The target is a DUF1638 domain-containing protein from Bacillota. Its binding site combines a hydrophobic stretch of helix, bordered by basic residues, with neighboring loops and a patch of mixed charge.

Target sequence: MKRLLIACETIKDEVELALKKNSVELETVWMSNMLHDSPERLKNALQEEIDKAEEEYDQLLFAYGNCGNGLLGLKSNTATLIIPRYGDCIDILLSEKEELERIRTSTYFLTEGWLRGGKSLDKEFAHNREKYGESRARKVMDIMFRNYKNLMLIDTGAYSVDNSLSRVNDIGELIGLEVVVDQGSISPLEKLVTGQWQEGFCIIPPGQMTTHDDFDEVTVRNR

The starting design is an 83-residue minibinder: MKRRKKDKKDKKEDKRDEEEELEEDLRRFQRRFEHHYGWQLRRLDGMSPDERKEYEKRFKKVMKEFKKLFKEWLKEIREEFKR

Predicted structure:
Amino acid sequence: MKRLLIACETIKDEVELALKKNSVELETVWMSNMLHDSPERLKNALQEEIDKAEEEYDQLLFAYGNCGNGLLGLKSNTATLIIPRYGDCIDILLSEKEELERIRTSTYFLTEGWLRGGKSLDKEFAHNREKYGESRARKVMDIMFRNYKNLMLIDTGAYSVDNSLSRVNDIGELIGLEVVVDQGSISPLEKLVTGQWQEGFCIIPPGQMTTHDDFDEVTVRNR
Amino acid sequence: MKRRKKDKKDKKEDKRDEEEELEEDLRRFQRRFEHHYGWQLRRLDGMSPDERKEYEKRFKKVMKEFKKLFKEWLKEIREEFKR
């Protein structure tokens, strides 16, 4: 069985920790974090990678969840697709947190991977301030976070929270949210890369297409 | 070498071009904002229908506020060009 890992660079730290911690070597394709803004672009990019890889690899492993339906409609004619049965990367990293669905309604989430992206909140505010002026940039930020209470830095064990915390505190002051640090888990990523797919994974045989039922709301909430 | 001052017709074309550029920029900004909230809504499929409906109501209220802000900005820019 020859395996390829297809992963979002936003959680690269966590994926690399899962590989290193379990002494697993997998060829890995890193997908741009810019794809998270468009489920359609994500789907097209993932299908392109499937099409390129399916002749060489027997199993294609995805470090993704449903991701706003970006992983619906994917198919390989010759390879098996293995996808964590989670709503997205936040659901994966907080897979063990109780009441996550309710917490998500008022919480904005970060890891170092999110902070490294070109669209981090502080960089986005600075860009908007330069382009539209301070008052307008502030008003948009206030509206965007109107329904939020917390800015959560997820401690996944894959990066130094202490090194990120000063910048996260600055962002919290910028957007008017209370900063909290909470424990995450890379356990779903560890199970992905070690082949422990008995529970919590979508296993899509060759010739079959991913569907909404693979990620239904009961499965997302329980996994 | 000093450039000729633009006449009234050229200023109208410049104003229209700048308004179109700003409108396109704000439309891009609105799409990113909608993707942020829309992405969250899709992940909440596991919530009860009542909880999801309440979150969708809050989302709609925020979107209405954003659209109002967008219209106010366009009006402010148009007023600046009258001066």

All structures and outcomes described here are computed predictions, and none comes from a laboratory measurement.

The binder's first helix sets Trp39 against target Pro39, Cys67 and Gly68. Its second lays Phe66, Leu69 and Trp73 across the hydrophobic patch around target Val140 and Ile143. Each mutant is built on and compared with the current lead, initially the starting design.

## Mutant 1: both helices

Arg42→Tyr/Phe66→Met/Trp73→Thr is expected to reduce affinity. In the lead, Arg42 hydrogen-bonds to the backbone of target Gly68, and both aromatic residues cover target Val140. The mutant cannot be placed reliably, so its contacts are unknown. Losing the large tryptophan ring is a plausible cause, but the mutations cannot be separated.

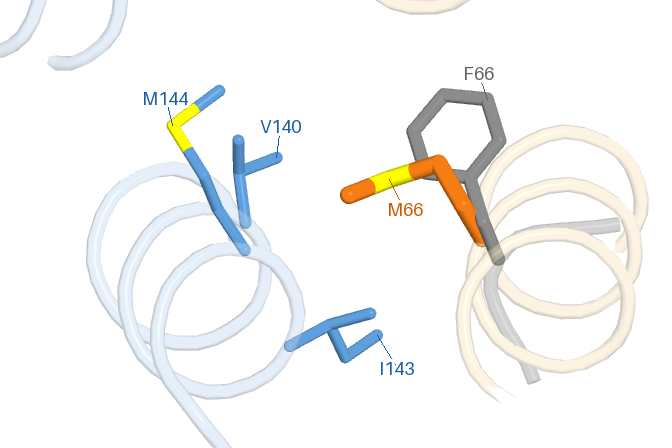
Phe66→Met near target Val140, Ile143 and Met144, with the old side chain gray, the new one orange and target residues blue. Throughout, dashed lines are the polar contacts of just the one model drawn; some don't hold up in repeat predictions, and the text doesn't count them.

## Mutant 2: positions 33 and 43

Phe33→Leu/Arg43→Tyr leaves predicted affinity about the same. Leucine rests on target Met144 as phenylalanine did, suggesting that a ring is unnecessary there. Tyrosine gives up arginine's salt bridge to target Asp88 and only grazes target Glu101, but removing a positive charge beside target Arg104 may compensate.

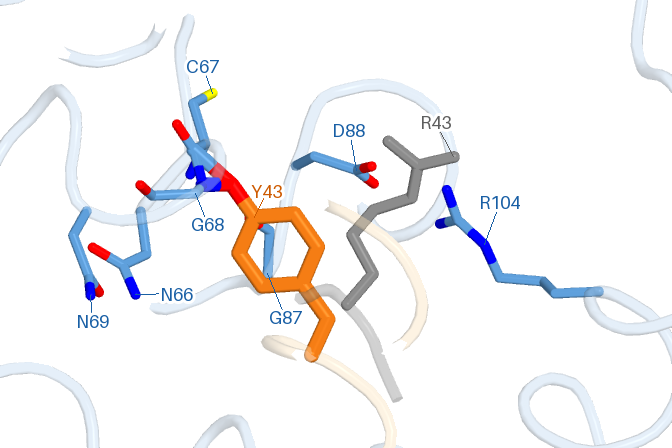
Arg43→Tyr with target Gly87, Asp88 and Arg104.

## Mutant 3: adjacent basic residues

Little change in affinity is expected from Arg32→Lys/Phe33→Arg. On the first helix, lysine preserves the salt bridge to target Glu124. The new arginine, whose long stem is nonpolar, still lies against target Met144 and adds a hydrogen bond to its backbone, without evident net benefit.

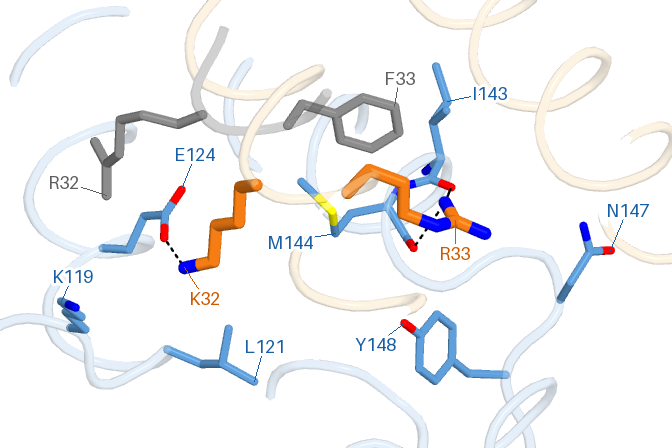
Arg32→Lys/Phe33→Arg beside target Glu124 and Met144.

## Mutant 4: positions 26 and 42

With Leu26→Gln/Arg42→Tyr, predicted affinity holds roughly steady. Binder position 26 has no consistent target contact in either form. Tyr42 trades the backbone hydrogen bond to target Gly68 for a light touch on that residue and target Asn69, so the bond appears dispensable.

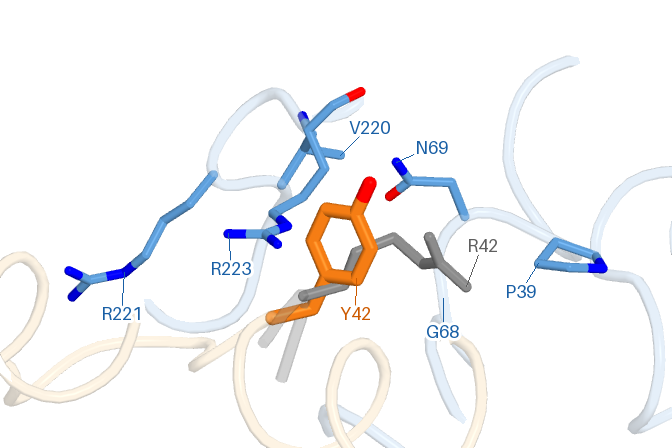
Arg42→Tyr near target Gly68 and Asn69.

## Mutant 5: two glutamates

Glu18→Arg/Glu65→Asp is expected to enhance affinity, and this mutant becomes the current lead. On the second helix, the shorter Asp65 retains both the contact with target Ile143 and the salt bridge to target Arg146. On the first, position 18 had no steady partner and now puts a positive charge near target Arg136, which is normally unfavorable.

These local contacts do not explain the gain. Farther away, binder Arg43 pairs with target Glu101 and no longer sits close to target Arg104, which may contribute.

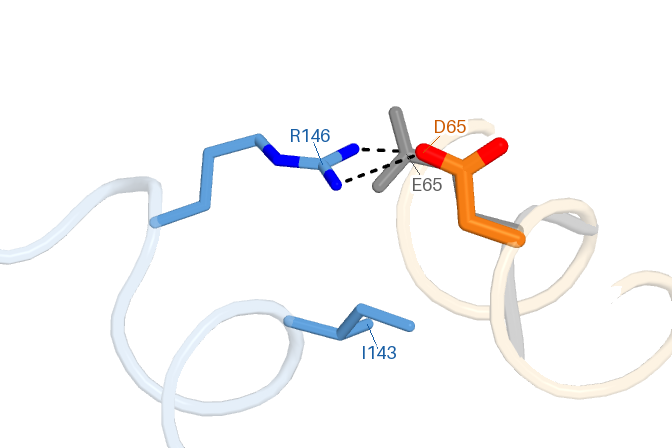
Glu65→Asp with target Ile143 and Arg146.

## Mutant 6: positions 32, 44 and 58

Reduced affinity is predicted for Arg32→Pro/Leu44→Met/Arg58→His. Pro32 loses the salt bridge to target Glu124, and Met44 loses leucine's faint contacts with target Glu101 and Thr105. His58 stays against target Asn147 and adds a hydrogen bond. Proline lacks the backbone amide hydrogen that helices rely on, so it may also distort the first helix, though its effect is not isolated.

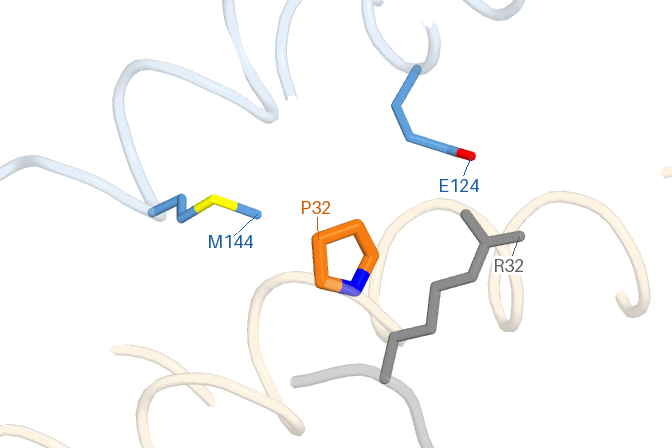
Arg32→Pro near target Glu124 and Met144, with the old binder overlaid on the new pose.

## Mutant 7: along the second helix

Lys61→Leu/Leu69→Phe/Glu76→Arg is expected to reduce affinity. Leu61 removes a positive charge near target Arg146, while Phe69 keeps leucine's partners and also reaches target Arg136. However, Arg76 replaces a salt bridge to that same arginine with a like-charge pairing, and binder Asp65 and Trp73 lose contact with target Ile143 and Val140, respectively. Repulsion and crowding by the larger ring could both be involved.

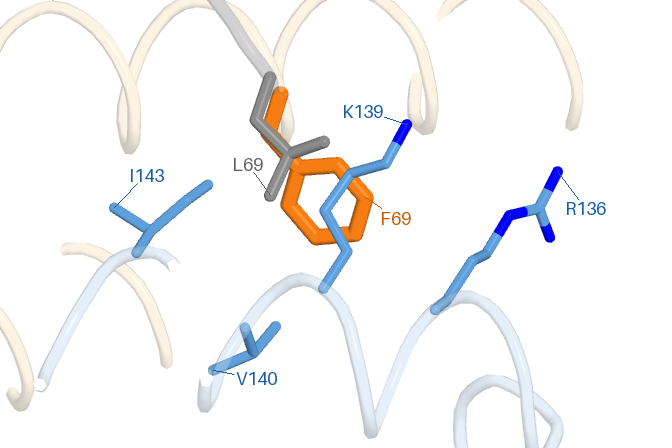
Leu69→Phe among target Arg136, Lys139, Val140 and Ile143.

## Mutant 8: nonpolar replacements

Arg42→Met/Tyr55→Leu/Leu69→Ile makes little difference to modelled affinity. Met42 and Leu55 maintain the contacts with target Gly68 and Thr105, respectively. Ile69 loses target Val140 but keeps target Lys139 and Ile143, suggesting that a hydrophobic side chain of leucine's size is tolerated.

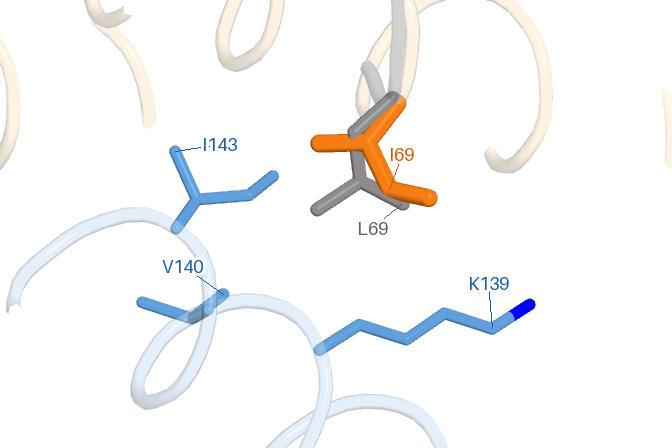
Leu69→Ile with target Lys139, Val140 and Ile143.

## Mutant 9: positions 51 and 58

For Glu51→Arg/Arg58→Lys, expected affinity is essentially unchanged. Reversing the charge at binder position 51, early in the second helix, exchanges a salt bridge to target Arg102 for packing against target Glu101. Those opposite charges side by side may let the target accommodate either sign. Lys58 keeps the contact with target Asn147.

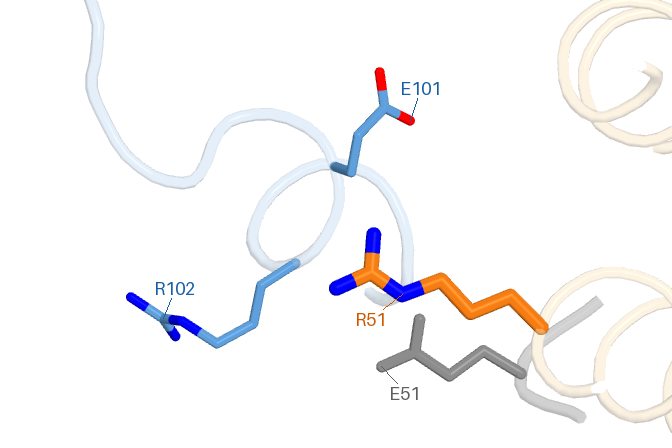
Glu51→Arg beside target Glu101 and Arg102, with the old binder overlaid on the new pose.

## Mutant 10: positions 43, 69 and 73

Arg43→Asn/Leu69→Glu/Trp73→Phe is expected to reduce affinity sharply. No dependable model of the complex emerges, so any explanation rests on the lead. Asparagine cannot reproduce Arg43's salt bridges to target Asp91 and Glu101, and phenylalanine offers less surface than tryptophan to target Arg136 and Val140. Glu69 would press a charge against target Val140 and Ile143, probably shedding water at considerable cost.

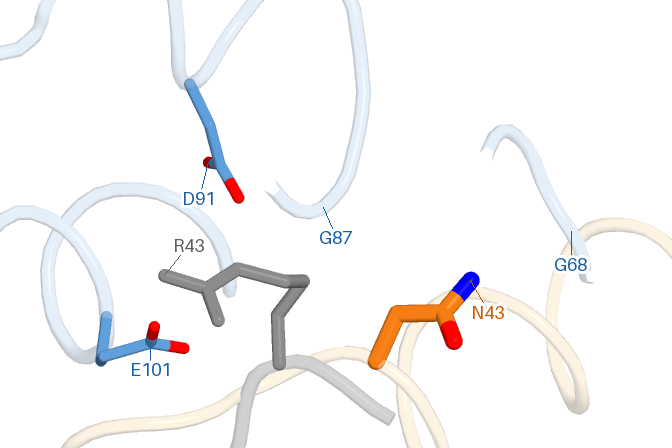
Arg43→Asn near target Asp91 and Glu101, with the mutant overlaid on the lead's pose.

## Mutant 11: positions 66, 69 and 73

A large reduction in affinity is predicted for Phe66→Asp/Leu69→Val/Trp73→Phe. All three original side chains meet target Val140, and Phe66 also touches target Ile143 and Met144. The mutant's binding geometry is uncertain, but shrinking all three while introducing a charge probably undermines this hydrophobic face.

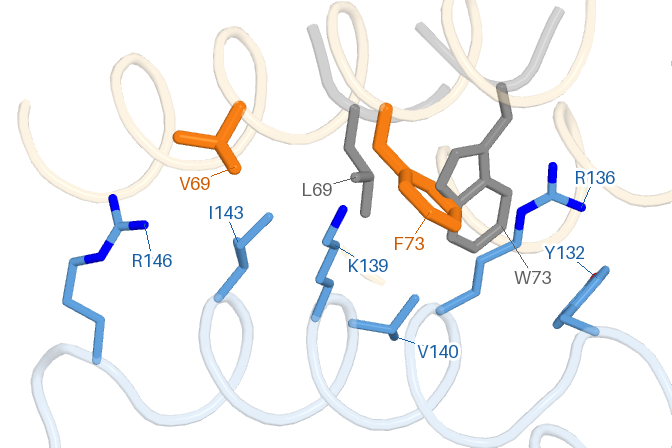
Leu69→Val/Trp73→Phe near target Arg136, Val140 and Ile143, with the mutant overlaid on the lead's pose.

## Mutant 12: hydroxyl side chains

Asp25→Thr/Arg58→Thr/Leu69→Tyr is expected to reduce affinity greatly. Thr25 keeps a hydrogen bond to target Tyr132 but loses the packing there and the salt bridge to target Lys131. Thr58 still meets target Asn147, while Tyr69 loses target Val140. The missing charge pair and a bulky, partly polar ring on the hydrophobic patch are both reasonable suspects.

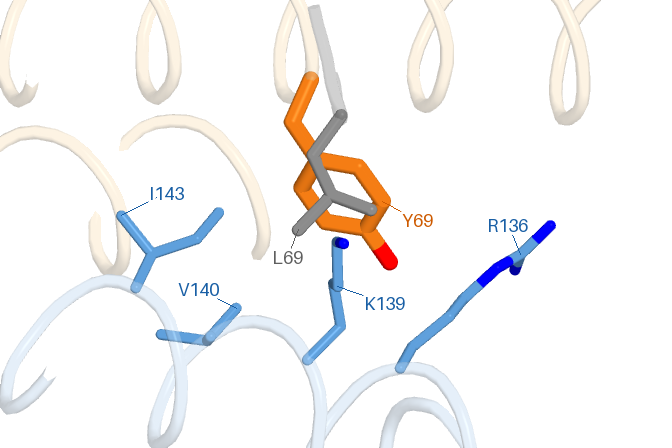
Leu69→Tyr among target Arg136, Lys139, Val140 and Ile143.

## Mutant 13: along the first helix

Enhanced affinity is predicted for Arg28→Tyr/Phe29→Tyr/Gly38→Arg, which takes over as the current lead. Tyr29 preserves phenylalanine's contact with target Val140 and adds hydrogen bonds to target Glu124 and Asn128. Tyrosine suits such a boundary between nonpolar and polar surface. Binder Trp39 also gains a hydrogen bond to target Asp88. Binder positions 28 and 38 make no stable target contact before or after, but could contribute indirectly, for example because arginine favors a helix more than glycine does.

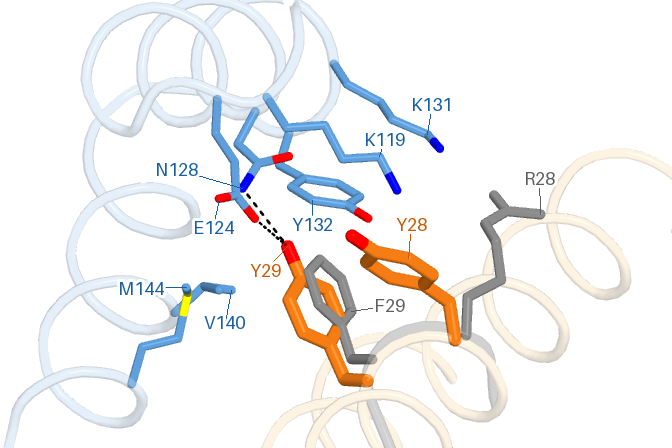
Arg28→Tyr/Phe29→Tyr with target Glu124, Asn128 and Val140.

## Mutant 14: positions 43 and 66

Arg43→Tyr/Phe66→Met is expected to enhance affinity, and both mutations join the current lead. Tyr43 replaces the salt bridge to target Asp91 with a hydrogen bond and packing. It still lies against target Glu101 and Arg104, now without a like charge beside the latter. Met66 keeps target Val140 and Ile143 but loses target Met144, and binder Gln40 gains a hydrogen bond to the backbone of target Arg104.

Both mutations appeared earlier in mutants that brought no gain, suggesting that their value depends on the surrounding sequence.

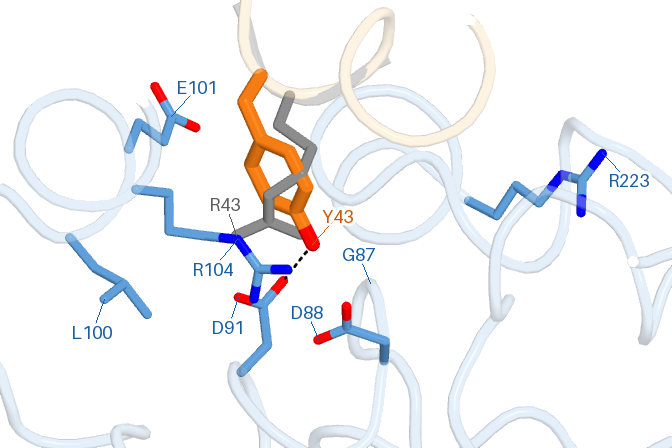
Arg43→Tyr among target Asp91, Glu101 and Arg104.

## Mutant 15: positions 33 and 58

Phe33→Ser/Arg58→Gln has no clear effect on predicted affinity, so the lead stands. Serine no longer reaches target Met144, and Gln58 stays against target Asn147 without the former backbone hydrogen bond. Neither lost contact seems essential.

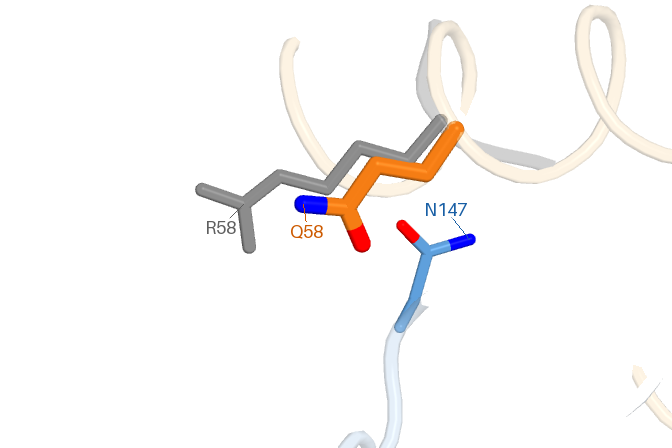
Arg58→Gln beside target Asn147.

## The resulting design

The best design is mutant 14, carrying Glu18→Arg/Arg28→Tyr/Phe29→Tyr/Gly38→Arg/Arg43→Tyr/Glu65→Asp/Phe66→Met. Its interface is modelled with confidence, and its affinity is expected to be greatly enhanced over the starting design.

Its sequence: MKRRKKDKKDKKEDKRDREEELEEDLRYYQRRFEHHYRWQLRYLDGMSPDERKEYEKRFKKVMKDMKKLFKEWLKEIREEFKR

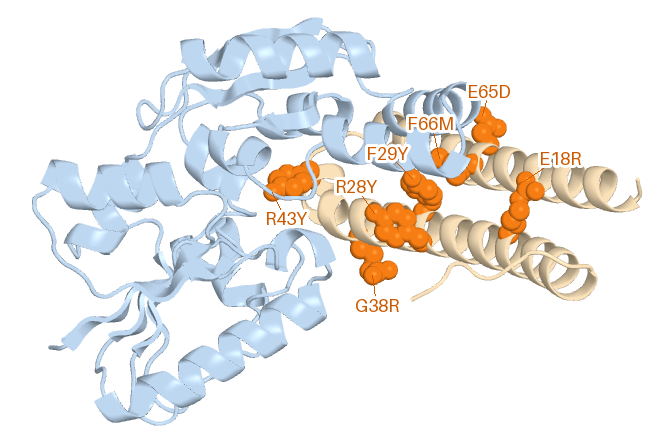
The whole final complex, with the target pale blue, the binder pale orange and side chains that differ from the start as orange spheres.

## What the predictions favor

Above all, the predictions favor a hydrophobic face over target Val140 and Ile143: methionine or phenylalanine at binder position 66, leucine or isoleucine at 69, and tryptophan at 73. On the first helix, they favor aromatic residues that also hydrogen-bond, with Tyr29 reaching target Asn128 and Tyr43 reaching target Asp91. Binder Trp39 lies against the target's loops, although it is never varied.

Around this core, the favored design pairs binder Asp25, Asp65 and Glu76 with target Lys131, Arg146 and Arg136, respectively, and a basic residue at position 32 with target Glu124. Binder positions 33, 42, 51 and 58 appear more permissive.

The warnings all come from combined mutations, but they argue against acidic residues at binder positions 66 and 69, aromatic rings at 69, smaller side chains at 73, proline within the first helix, and removing the acids at 25 and 76.